Mutations in an antibody Fv designed against a PAAR domain-containing protein

The target is a PAAR domain-containing protein from Enterobacterales.

Target sequence: MRKIIVKSSPTSTGGKVLEGIETITIDGFGTTLIGMQASCPACLKRVGNIVAKGPHQQFIKGIPIALEGDVVACGCPEGANVLMPLTSRVGVK

Starting Fv, with heavy and light chains each numbered sequentially: VH: EVQLVQSGAEVKKPGSSVKVSCKASGYDDEYDPFHWVRQAPGQGLEWIGEIIPFNGNTKYNQKFKDRATLTVDKSTSTAYMELSSLRSEDTAVYYCARFDIERRIYGFDVWGQGTLVTVSS VL: DIQMTQSPSSVSASVGDRVTITCKASQSIEDYRAWYQQKPGKSPKLLIYKGSNLASGVPSRFSDSGSGTDFTLTISSLQPEDFATYFCQQLYSHPATFGGGTKVEIK

Folding the sequences together gives this model.
């Protein structure tokens, strides 16, 4: 249903996820957590923290895993910059 | 290390157009926008707009929105700024510039050498 | 558009002087600001970004202080290579706007 987000995953405003856990990977890309950063080329702030949208049931050391549809708190209007999956291979409910 | 190399100086007549190129060499991240800035002689810096190589999306300073066109050729890592309906007050040095967002440098740390565009009758 | 009001427009100073350049934004820009140095015939050079971060190779005599609306570039002891024009910039929201510039001249 909702795909897991990894480093380099694209965002809806044309950015990418900048961070992921190097030791916990999917297809060689580090798994991304809520609170990690993604870029936004559509605003001058350029970077924002990933904020959870909706329920999250999977955690690494108590921090939720970032999922498709989570948002980037950058300089764009709230909710405009949305995480998109890098691949369609792995998802969770 | 990224370098930005721009096309040479141009002399244009009023009412014509100019197209300035900016080629990135070295590491080039297609997610980092090319920015365009101009400086009239003895004047300050004025931001014209930006273009994201990855998707071609643009933002323009409202002052230039109806006359400036930004494009990018991803295959050559080259950005272009075209300014139409030139007037004498468009005489300026035109710069391209970029952020290094991967290193979280929040400012234009890479600049092209500038392109002088002279508009005279 | 966010207006950036920079003052003074010029200052005459001697080597070793403390020079301060002030920039005021028309609304809060938080710390999304930058300072540039430009010598005649050259491209601008990034000095300071995102509040107080020095760009690579920039000497520690350059510093930034201030709030989201009023901030200052300080050159603590002016050197011969510091005679140039300086610009502030906001990078908070589009369009990116610059201050009008301050020419630092030898006197």
């Amino acid at each position: 249903m909702r795909k897991i987000i990894v480093k380099s995953s694209p965002t809806s405003t044309g950015g990418k996820v900048l961070e992921g856990i190097e030791t916990i990977t999917i297809d060689g890309f580090g798994t991304t957590l809520i609170g990690m950063q993604a870029s936004c080329p559509a605003c001058l702030k350029r970077v924002g923290n990933i904020v959870a949208k909706g329920p999250h049931q999977q955690f690494i050391k108590g921090i939720p895993i970032a999922l498709e549809g989570d948002v980037v708190a950058c300089g764009c209007p709230e909710g405009a910059n949305v995480l998109m999956p890098l691949t369609s291979r792995v998802g969770v409910k | 290390e990224v370098q930005l190399v721009q096309s040479g100086a141009e002399v244009k007549k009023p009412g014509s157009s100019v197209k300035v190129s900016c080629k990135a060499s070295g590491y080039d991240d297609e997610y980092d926008p090319f920015h365009w800035v101009r400086q009239a002689p003895g004047q300050g810096l004025e931001w014209i707009g930006e273009i994201i190589p990855f998707n071609g999306n643009t933002k323009y300073n409202q002052k230039f929105k109806d006359r400036a066109t930004l494009t990018v050729d991803k295959s050559t890592s080259t950005a272009y700024m075209e300014l139409s309906s030139l007037r004498s007050e468009d005489t300026a040095v035109y710069y391209c510039a970029r952020f290094d967002i991967e290193r979280r440098i929040y400012g234009f740390d890479v600049w092209g050498q500038g392109t002088l565009v002279t508009v005279s009758s | 558009d966010i207006q950036m009001t920079q003052s003074p427009s010029s200052v005459s100073a001697s080597v070793g002087d403390r020079v301060t350049i002030t920039c005021k934004a028309s609304q809060s820009i938080e710390d999304y600001r930058a300072w540039y140095q430009q010598k005649p015939g050259k491209s601008p050079k990034l000095l300071i970004y995102k509040g107080s971060n020095l760009a690579s190779g920039v000497p520690s005599r350059f510093s930034d202080s201030g709030s989201g609306t009023d901030f200052t570039l300080t050159i603590s002891s002016l050197q011969p290579e510091d005679f140039a024009t300086y610009f502030c910039q906001q990078l908070y929201s589009h369009p990116a706007t610059f201050g009008g510039g301050t020419k630092v001249e030898i006197k």

Every structure described here, and every gain, loss or lack of change, is a computational estimate rather than a measurement.

The first variant carries light p.His94Tyr, in CDR-L3, where the histidine rests against target Cys43 and Leu44. Under this mutation, interaction with the target is predicted to be essentially unaffected. The tyrosine keeps both neighbours and adds a hydrogen bond to target Arg46. One flat ring seems to stand in for another, with no evident benefit from the extra bond. The starting design remains the template, the best design so far on which each variant is built.

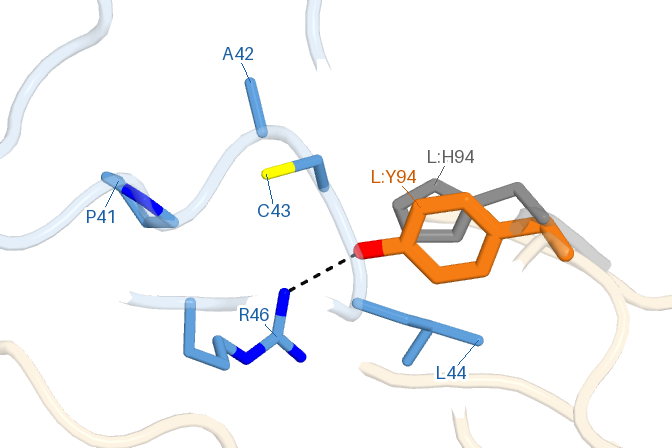
Light p.His94Tyr, with the old side chain in gray, the new one in orange, and target Pro41, Ala42, Cys43, Leu44 and Arg46 in blue. Here and below, any dashes link polar atoms that lie close in one sampled model; the text goes by what most predictions agree on, which may be fewer bonds.

Light p.Pro95Gly alters the next residue along, a proline that only grazes target Leu44. This binder is predicted to be a far weaker hit than the template. It cannot be placed on the target with confidence, so there are no new contacts to read. So slight a contact hardly explains so large a loss. More probably the rigid proline holds CDR-L3 in shape, and glycine lets the loop loosen.

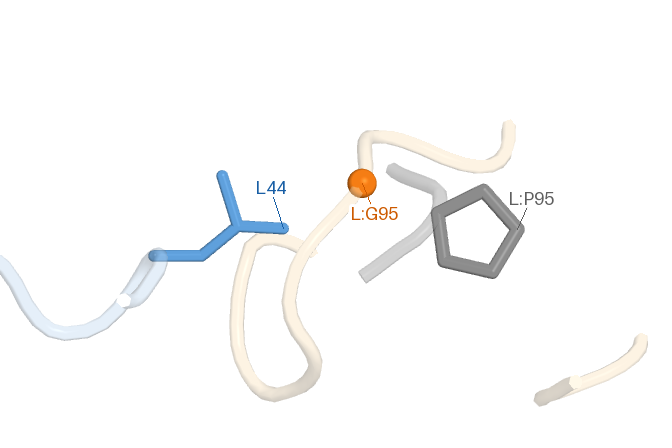
Light p.Pro95Gly beside target Leu44, with the variant laid onto the template's pose.

Light p.Glu30Lys reverses the charge of a CDR-L1 glutamate that forms a salt bridge with target Lys45. The resulting interface is likely worse than that of the template, and no reliable binding mode emerges. The natural inference is electrostatic: an attractive pair gives way to neighbouring lysines that repel each other. The glutamate stays.

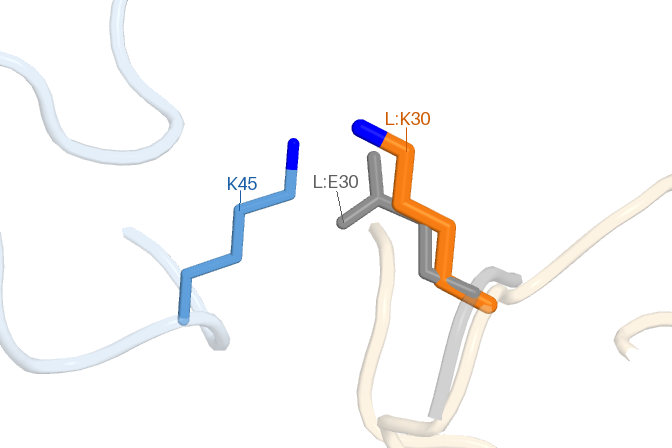
Light p.Glu30Lys beside target Lys45.

Heavy p.Asn55Ile puts a branched hydrocarbon in CDR-H2, where the asparagine makes only glancing contact with target Thr13 and Gly14. Following this mutation, the complex is computed to be about equally stable. The isoleucine does settle against Gly14, but a glycine offers little surface to bury, which may be why the closer fit earns nothing. The mutation is not carried forward.

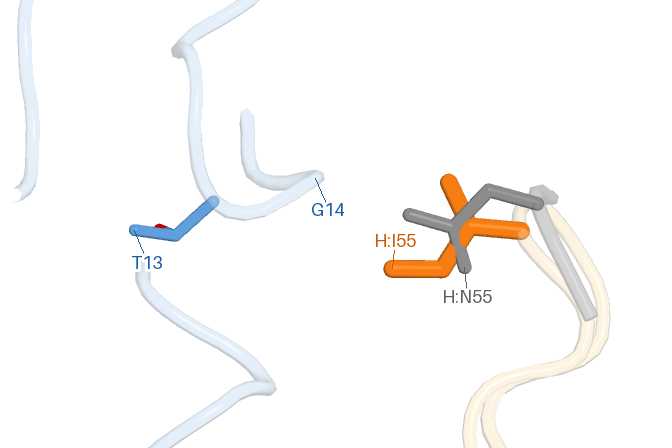
Heavy p.Asn55Ile with target Thr13 and Gly14.

Heavy p.Tyr31Lys replaces a CDR-H1 ring that lies along target Gly14, Gly15 and Lys16. The prediction marks it as roughly affinity-neutral. The lysine merely brushes target Gly14 and Pro41, while elsewhere light Ala96 comes to rest on target Leu44. Either the ring contributes little or the new light-chain contact makes up for it; the model does not tell us which. The template keeps its tyrosine.

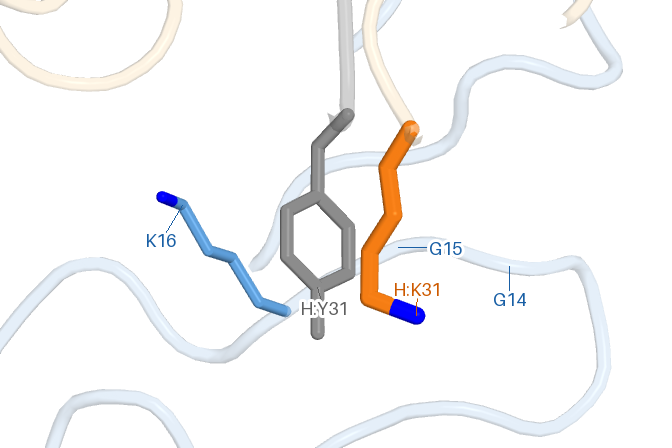
Heavy p.Tyr31Lys with target Gly14, Gly15 and Lys16.

Heavy p.Arg104Asp changes a CDR-H3 arginine that leans on target Leu18, pairs with Glu19 in a salt bridge and hydrogen-bonds to Gln37. With aspartate here, interaction with the target is expected to be disfavoured. The modelled complex is too uncertain to inspect, but aspartate is probably too short to reach the same partners, and it would bring negative charge toward Glu19. The arginine is retained.

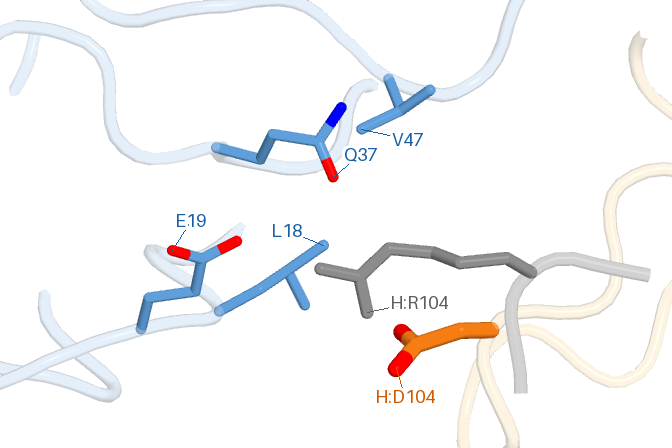
Heavy p.Arg104Asp among target Leu18, Glu19, Gln37 and Val47.

The next variant is heavy p.Glu102Tyr/light p.Tyr92Gly. The glutamate, in CDR-H3, forms a salt bridge with target Lys16, and the tyrosine, in CDR-L3, lies against target Lys45. This binder comes out as a far weaker predicted hit than the template, with no trustworthy placement. It presumably loses an ion pair at one lysine and an aromatic cover at the other, though the damage cannot be divided between the mutations. Neither is kept.

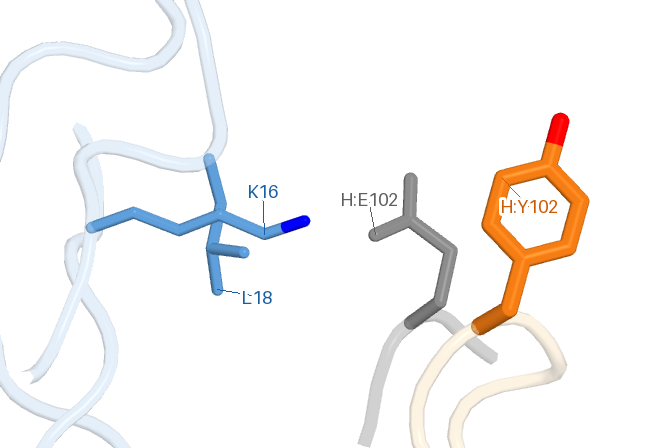
Heavy p.Glu102Tyr near target Lys16 and Leu18, with the variant superimposed on the template's pose.

Heavy p.Arg104Gly/light p.Tyr92Gly removes both the arginine that meets target Leu18, Glu19 and Gln37 and the ring beside target Lys45. The interface is likely far worse than the template's, and the prediction settles on no convincing arrangement. Glycine can replace neither side chain's interactions and may make both loops more mobile. The loss agrees with the earlier results at these positions, although it again leaves the share of light Tyr92 unresolved. The template stands.

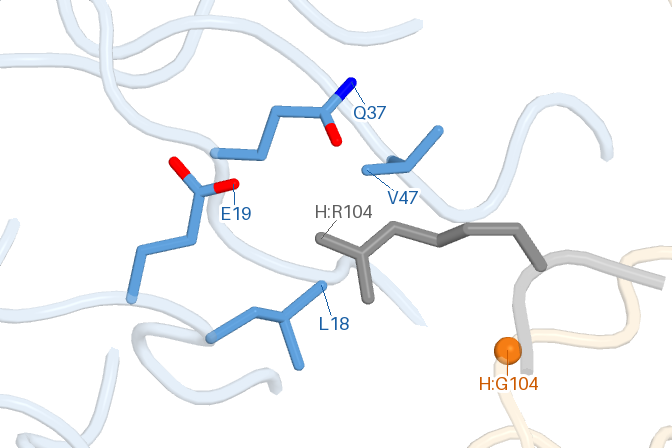
Heavy p.Arg104Gly with target Leu18, Glu19, Gln37 and Val47.

In heavy p.Phe99Trp/light p.Tyr92Pro, a CDR-H3 phenylalanine that rests on target Arg46 becomes larger, and the tyrosine on target Lys45 becomes proline. Following these mutations, the complex is predicted to be less stable, and its geometry is uncertain. Tryptophan may crowd the space around Arg46, while proline removes the ring from Lys45 and may bend CDR-L3. Either could account for the result, and both are set aside.

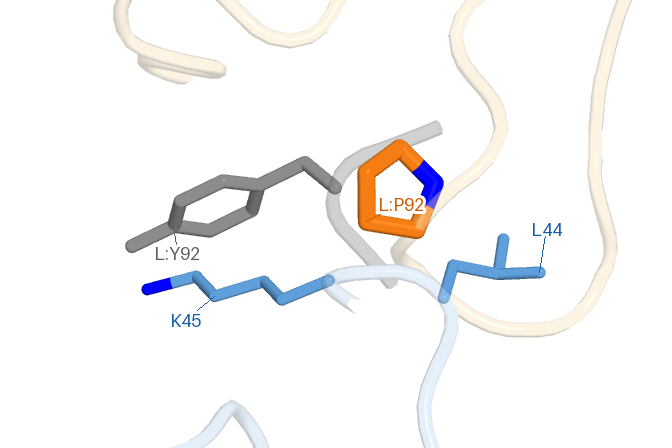
Light p.Tyr92Pro near target Leu44 and Lys45, with the variant laid onto the template's pose.

Heavy p.Tyr106Leu exchanges a CDR-H3 tyrosine, which sits against target Val47, for a smaller aliphatic residue. The prediction marks it as affinity-enhancing. Yet the leucine only skims target Lys45, Arg46 and Val47, so the contacts do not explain the gain. Perhaps less bulk lets the surrounding residues seat more comfortably. This variant becomes the template.

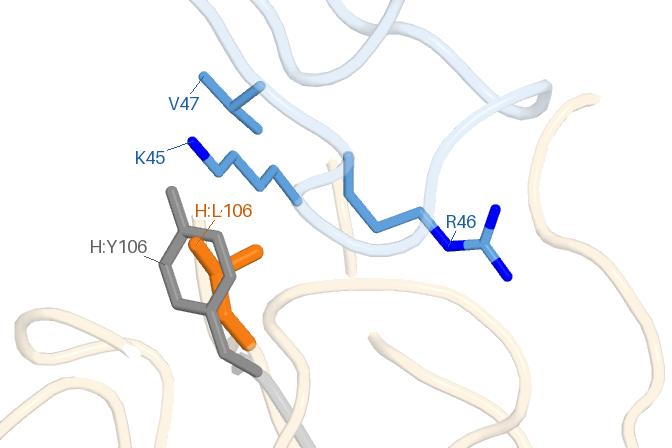
Heavy p.Tyr106Leu with target Lys45, Arg46 and Val47.

Heavy p.Ile52Tyr changes a CDR-H2 isoleucine that touches target Pro41. Under this mutation, interaction with the target is predicted to be favoured. The tyrosine stays on Pro41 and also reaches target Gly14, lying against it and hydrogen-bonding to its backbone. Meanwhile, the salt bridge from heavy Asp29 to target Lys16 disappears. Glycine leaves its backbone accessible, and a long ring with a polar tip seems to exploit that well enough to outweigh the lost ion pair. Heavy Tyr52 joins Leu106 in the template.

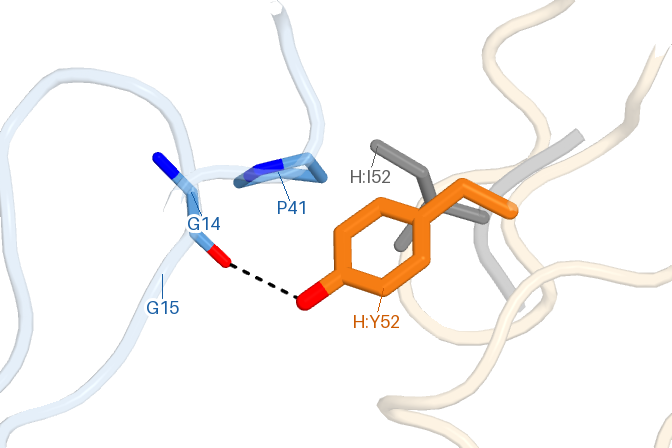
Heavy p.Ile52Tyr with target Gly14, Gly15 and Pro41.

Heavy p.Tyr52Val then puts a small branched residue in place of the tyrosine spanning target Gly14 and Pro41. The binder with valine is a weaker predicted hit than the template. It holds Pro41 but lets go of Gly14. Heavy Asp29 regains its salt bridge with target Lys16, and heavy Tyr31 returns to target Gly14 and Gly15, apparently without making up the difference. Both aliphatic residues thus trail tyrosine, which suggests that reaching the Gly14 backbone from this position is what matters. Tyrosine stays.

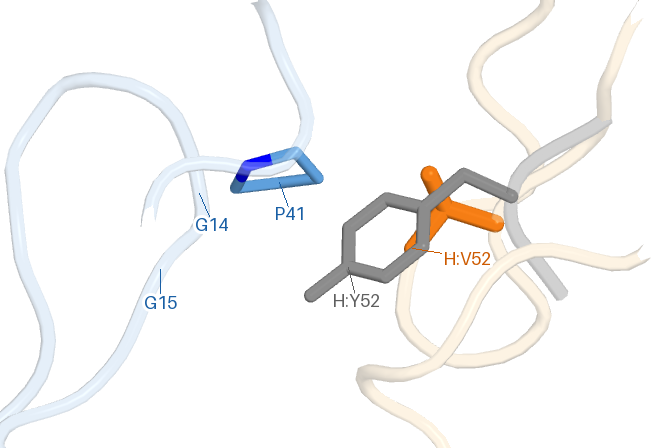
Heavy p.Tyr52Val with target Gly14, Gly15 and Pro41.

Light p.His94Leu returns to the CDR-L3 histidine on target Cys43 and Leu44. The modelled interface is likely far worse than that of the template, and the Fv finds no dependable position on the target. Since tyrosine is tolerated here, histidine itself does not appear essential. The site seems instead to need a flat ring, for which a branched hydrophobic side chain is a poor substitute. The template is unchanged.

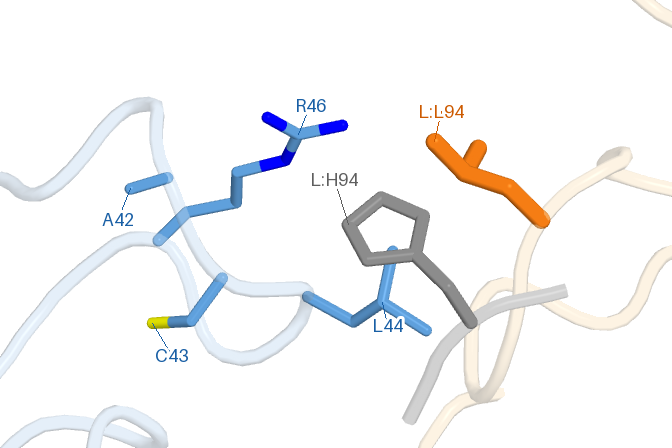
Light p.His94Leu with target Ala42, Cys43, Leu44 and Arg46.

Heavy p.Phe99Tyr/light p.His94Phe adds a hydroxyl to the ring on target Arg46 and swaps the imidazole on target Cys43 and Leu44 for a phenyl group. Following this pair, the complex is computed to be more stable. Heavy Tyr99 still lies against Arg46 and now hydrogen-bonds to it, while light Phe94 keeps the histidine's neighbours. Elsewhere, heavy Glu102 gains a salt bridge with target Lys7, and heavy Lys59 loses its hydrogen bond to the backbone of target Ala42. The gain could come from the new polar contacts, the more hydrophobic ring or both, since neither mutation is tested alone. Both enter the template.

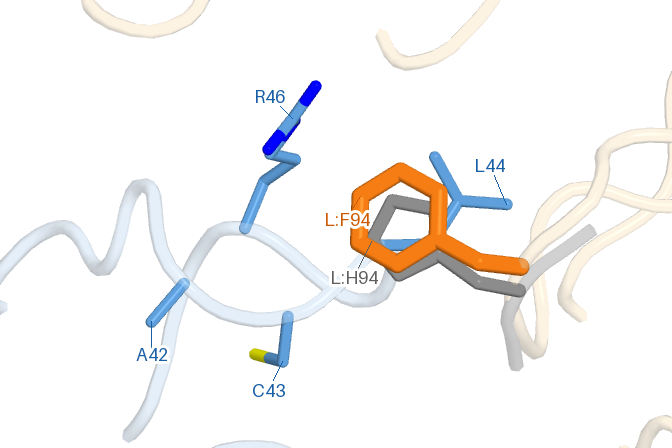
Light p.His94Phe with target Ala42, Cys43, Leu44 and Arg46.

Heavy p.Ile101Glu/light p.Tyr32Glu places acids beside basic target residues: the CDR-H3 isoleucine lies against Arg46, and the CDR-L1 tyrosine against Lys45. The pair is predicted to be strongly affinity-reducing, and it yields no credible docked structure. Arg46 already has a countercharge in heavy Glu50, as Lys45 does in light Glu30. Further carboxylates may therefore crowd like charges together while removing nonpolar cover from the long target side chains. The effects cannot be separated, and neither mutation is kept.

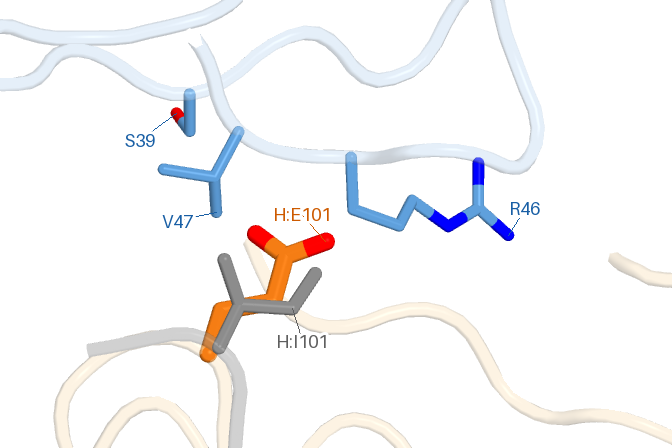
Heavy p.Ile101Glu near target Ser39, Arg46 and Val47, with the variant superimposed on the template's pose.

The best design overall carries heavy p.Ile52Tyr/p.Phe99Tyr/p.Tyr106Leu and light p.His94Phe. It is predicted to be far better than the starting Fv, and its interface is modelled with confidence.

Final sequence: VH: EVQLVQSGAEVKKPGSSVKVSCKASGYDDEYDPFHWVRQAPGQGLEWIGEIYPFNGNTKYNQKFKDRATLTVDKSTSTAYMELSSLRSEDTAVYYCARYDIERRILGFDVWGQGTLVTVSS VL: DIQMTQSPSSVSASVGDRVTITCKASQSIEDYRAWYQQKPGKSPKLLIYKGSNLASGVPSRFSDSGSGTDFTLTISSLQPEDFATYFCQQLYSFPATFGGGTKVEIK

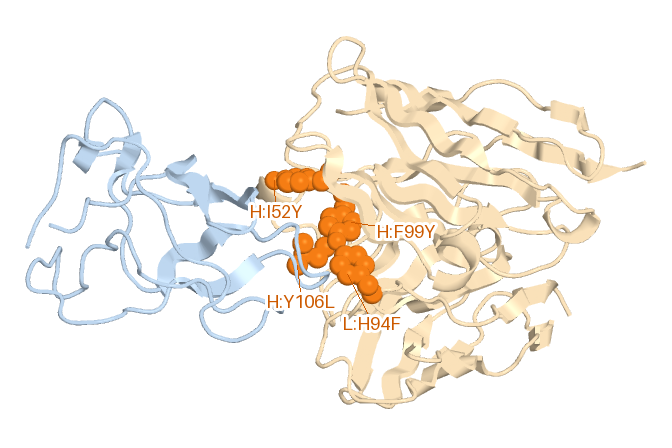
The whole final complex, with the target in pale blue, the binder in pale orange and the side chains that differ from the start as orange spheres.

The predictions favour a binder that gives target Lys45 and Arg46 both a countercharge and a close-fitting cover. For Lys45, light Glu30 supplies the charge and light Tyr32 and Tyr92 the cover. For Arg46, heavy Glu50 supplies the charge, with heavy Ile101 and the hydrogen-bonding ring of heavy Tyr99 alongside. Next door, target Cys43 and Leu44 appear to want an aromatic ring at light position 94, with light Leu91 also resting on Leu44.

Across the rest of the site, the models favour tyrosine at heavy position 52, spanning target Pro41 and the Gly14 backbone, and arginine at heavy position 104, reaching target Leu18, Glu19 and Gln37. The best design also keeps an acid at heavy position 102 for target Lys7 and Lys16. Leucine is preferred to tyrosine at heavy position 106 despite making less contact, whereas heavy positions 31 and 55 tolerate the substitutions tried.

The predictions argue against reversing the charge of light Glu30 or heavy Arg104, replacing light Pro95 with glycine, or putting leucine at light position 94. On the less direct evidence of paired mutations, they also discourage removing the ring of light Tyr92 or trading the cover around target Lys45 and Arg46 for more acid.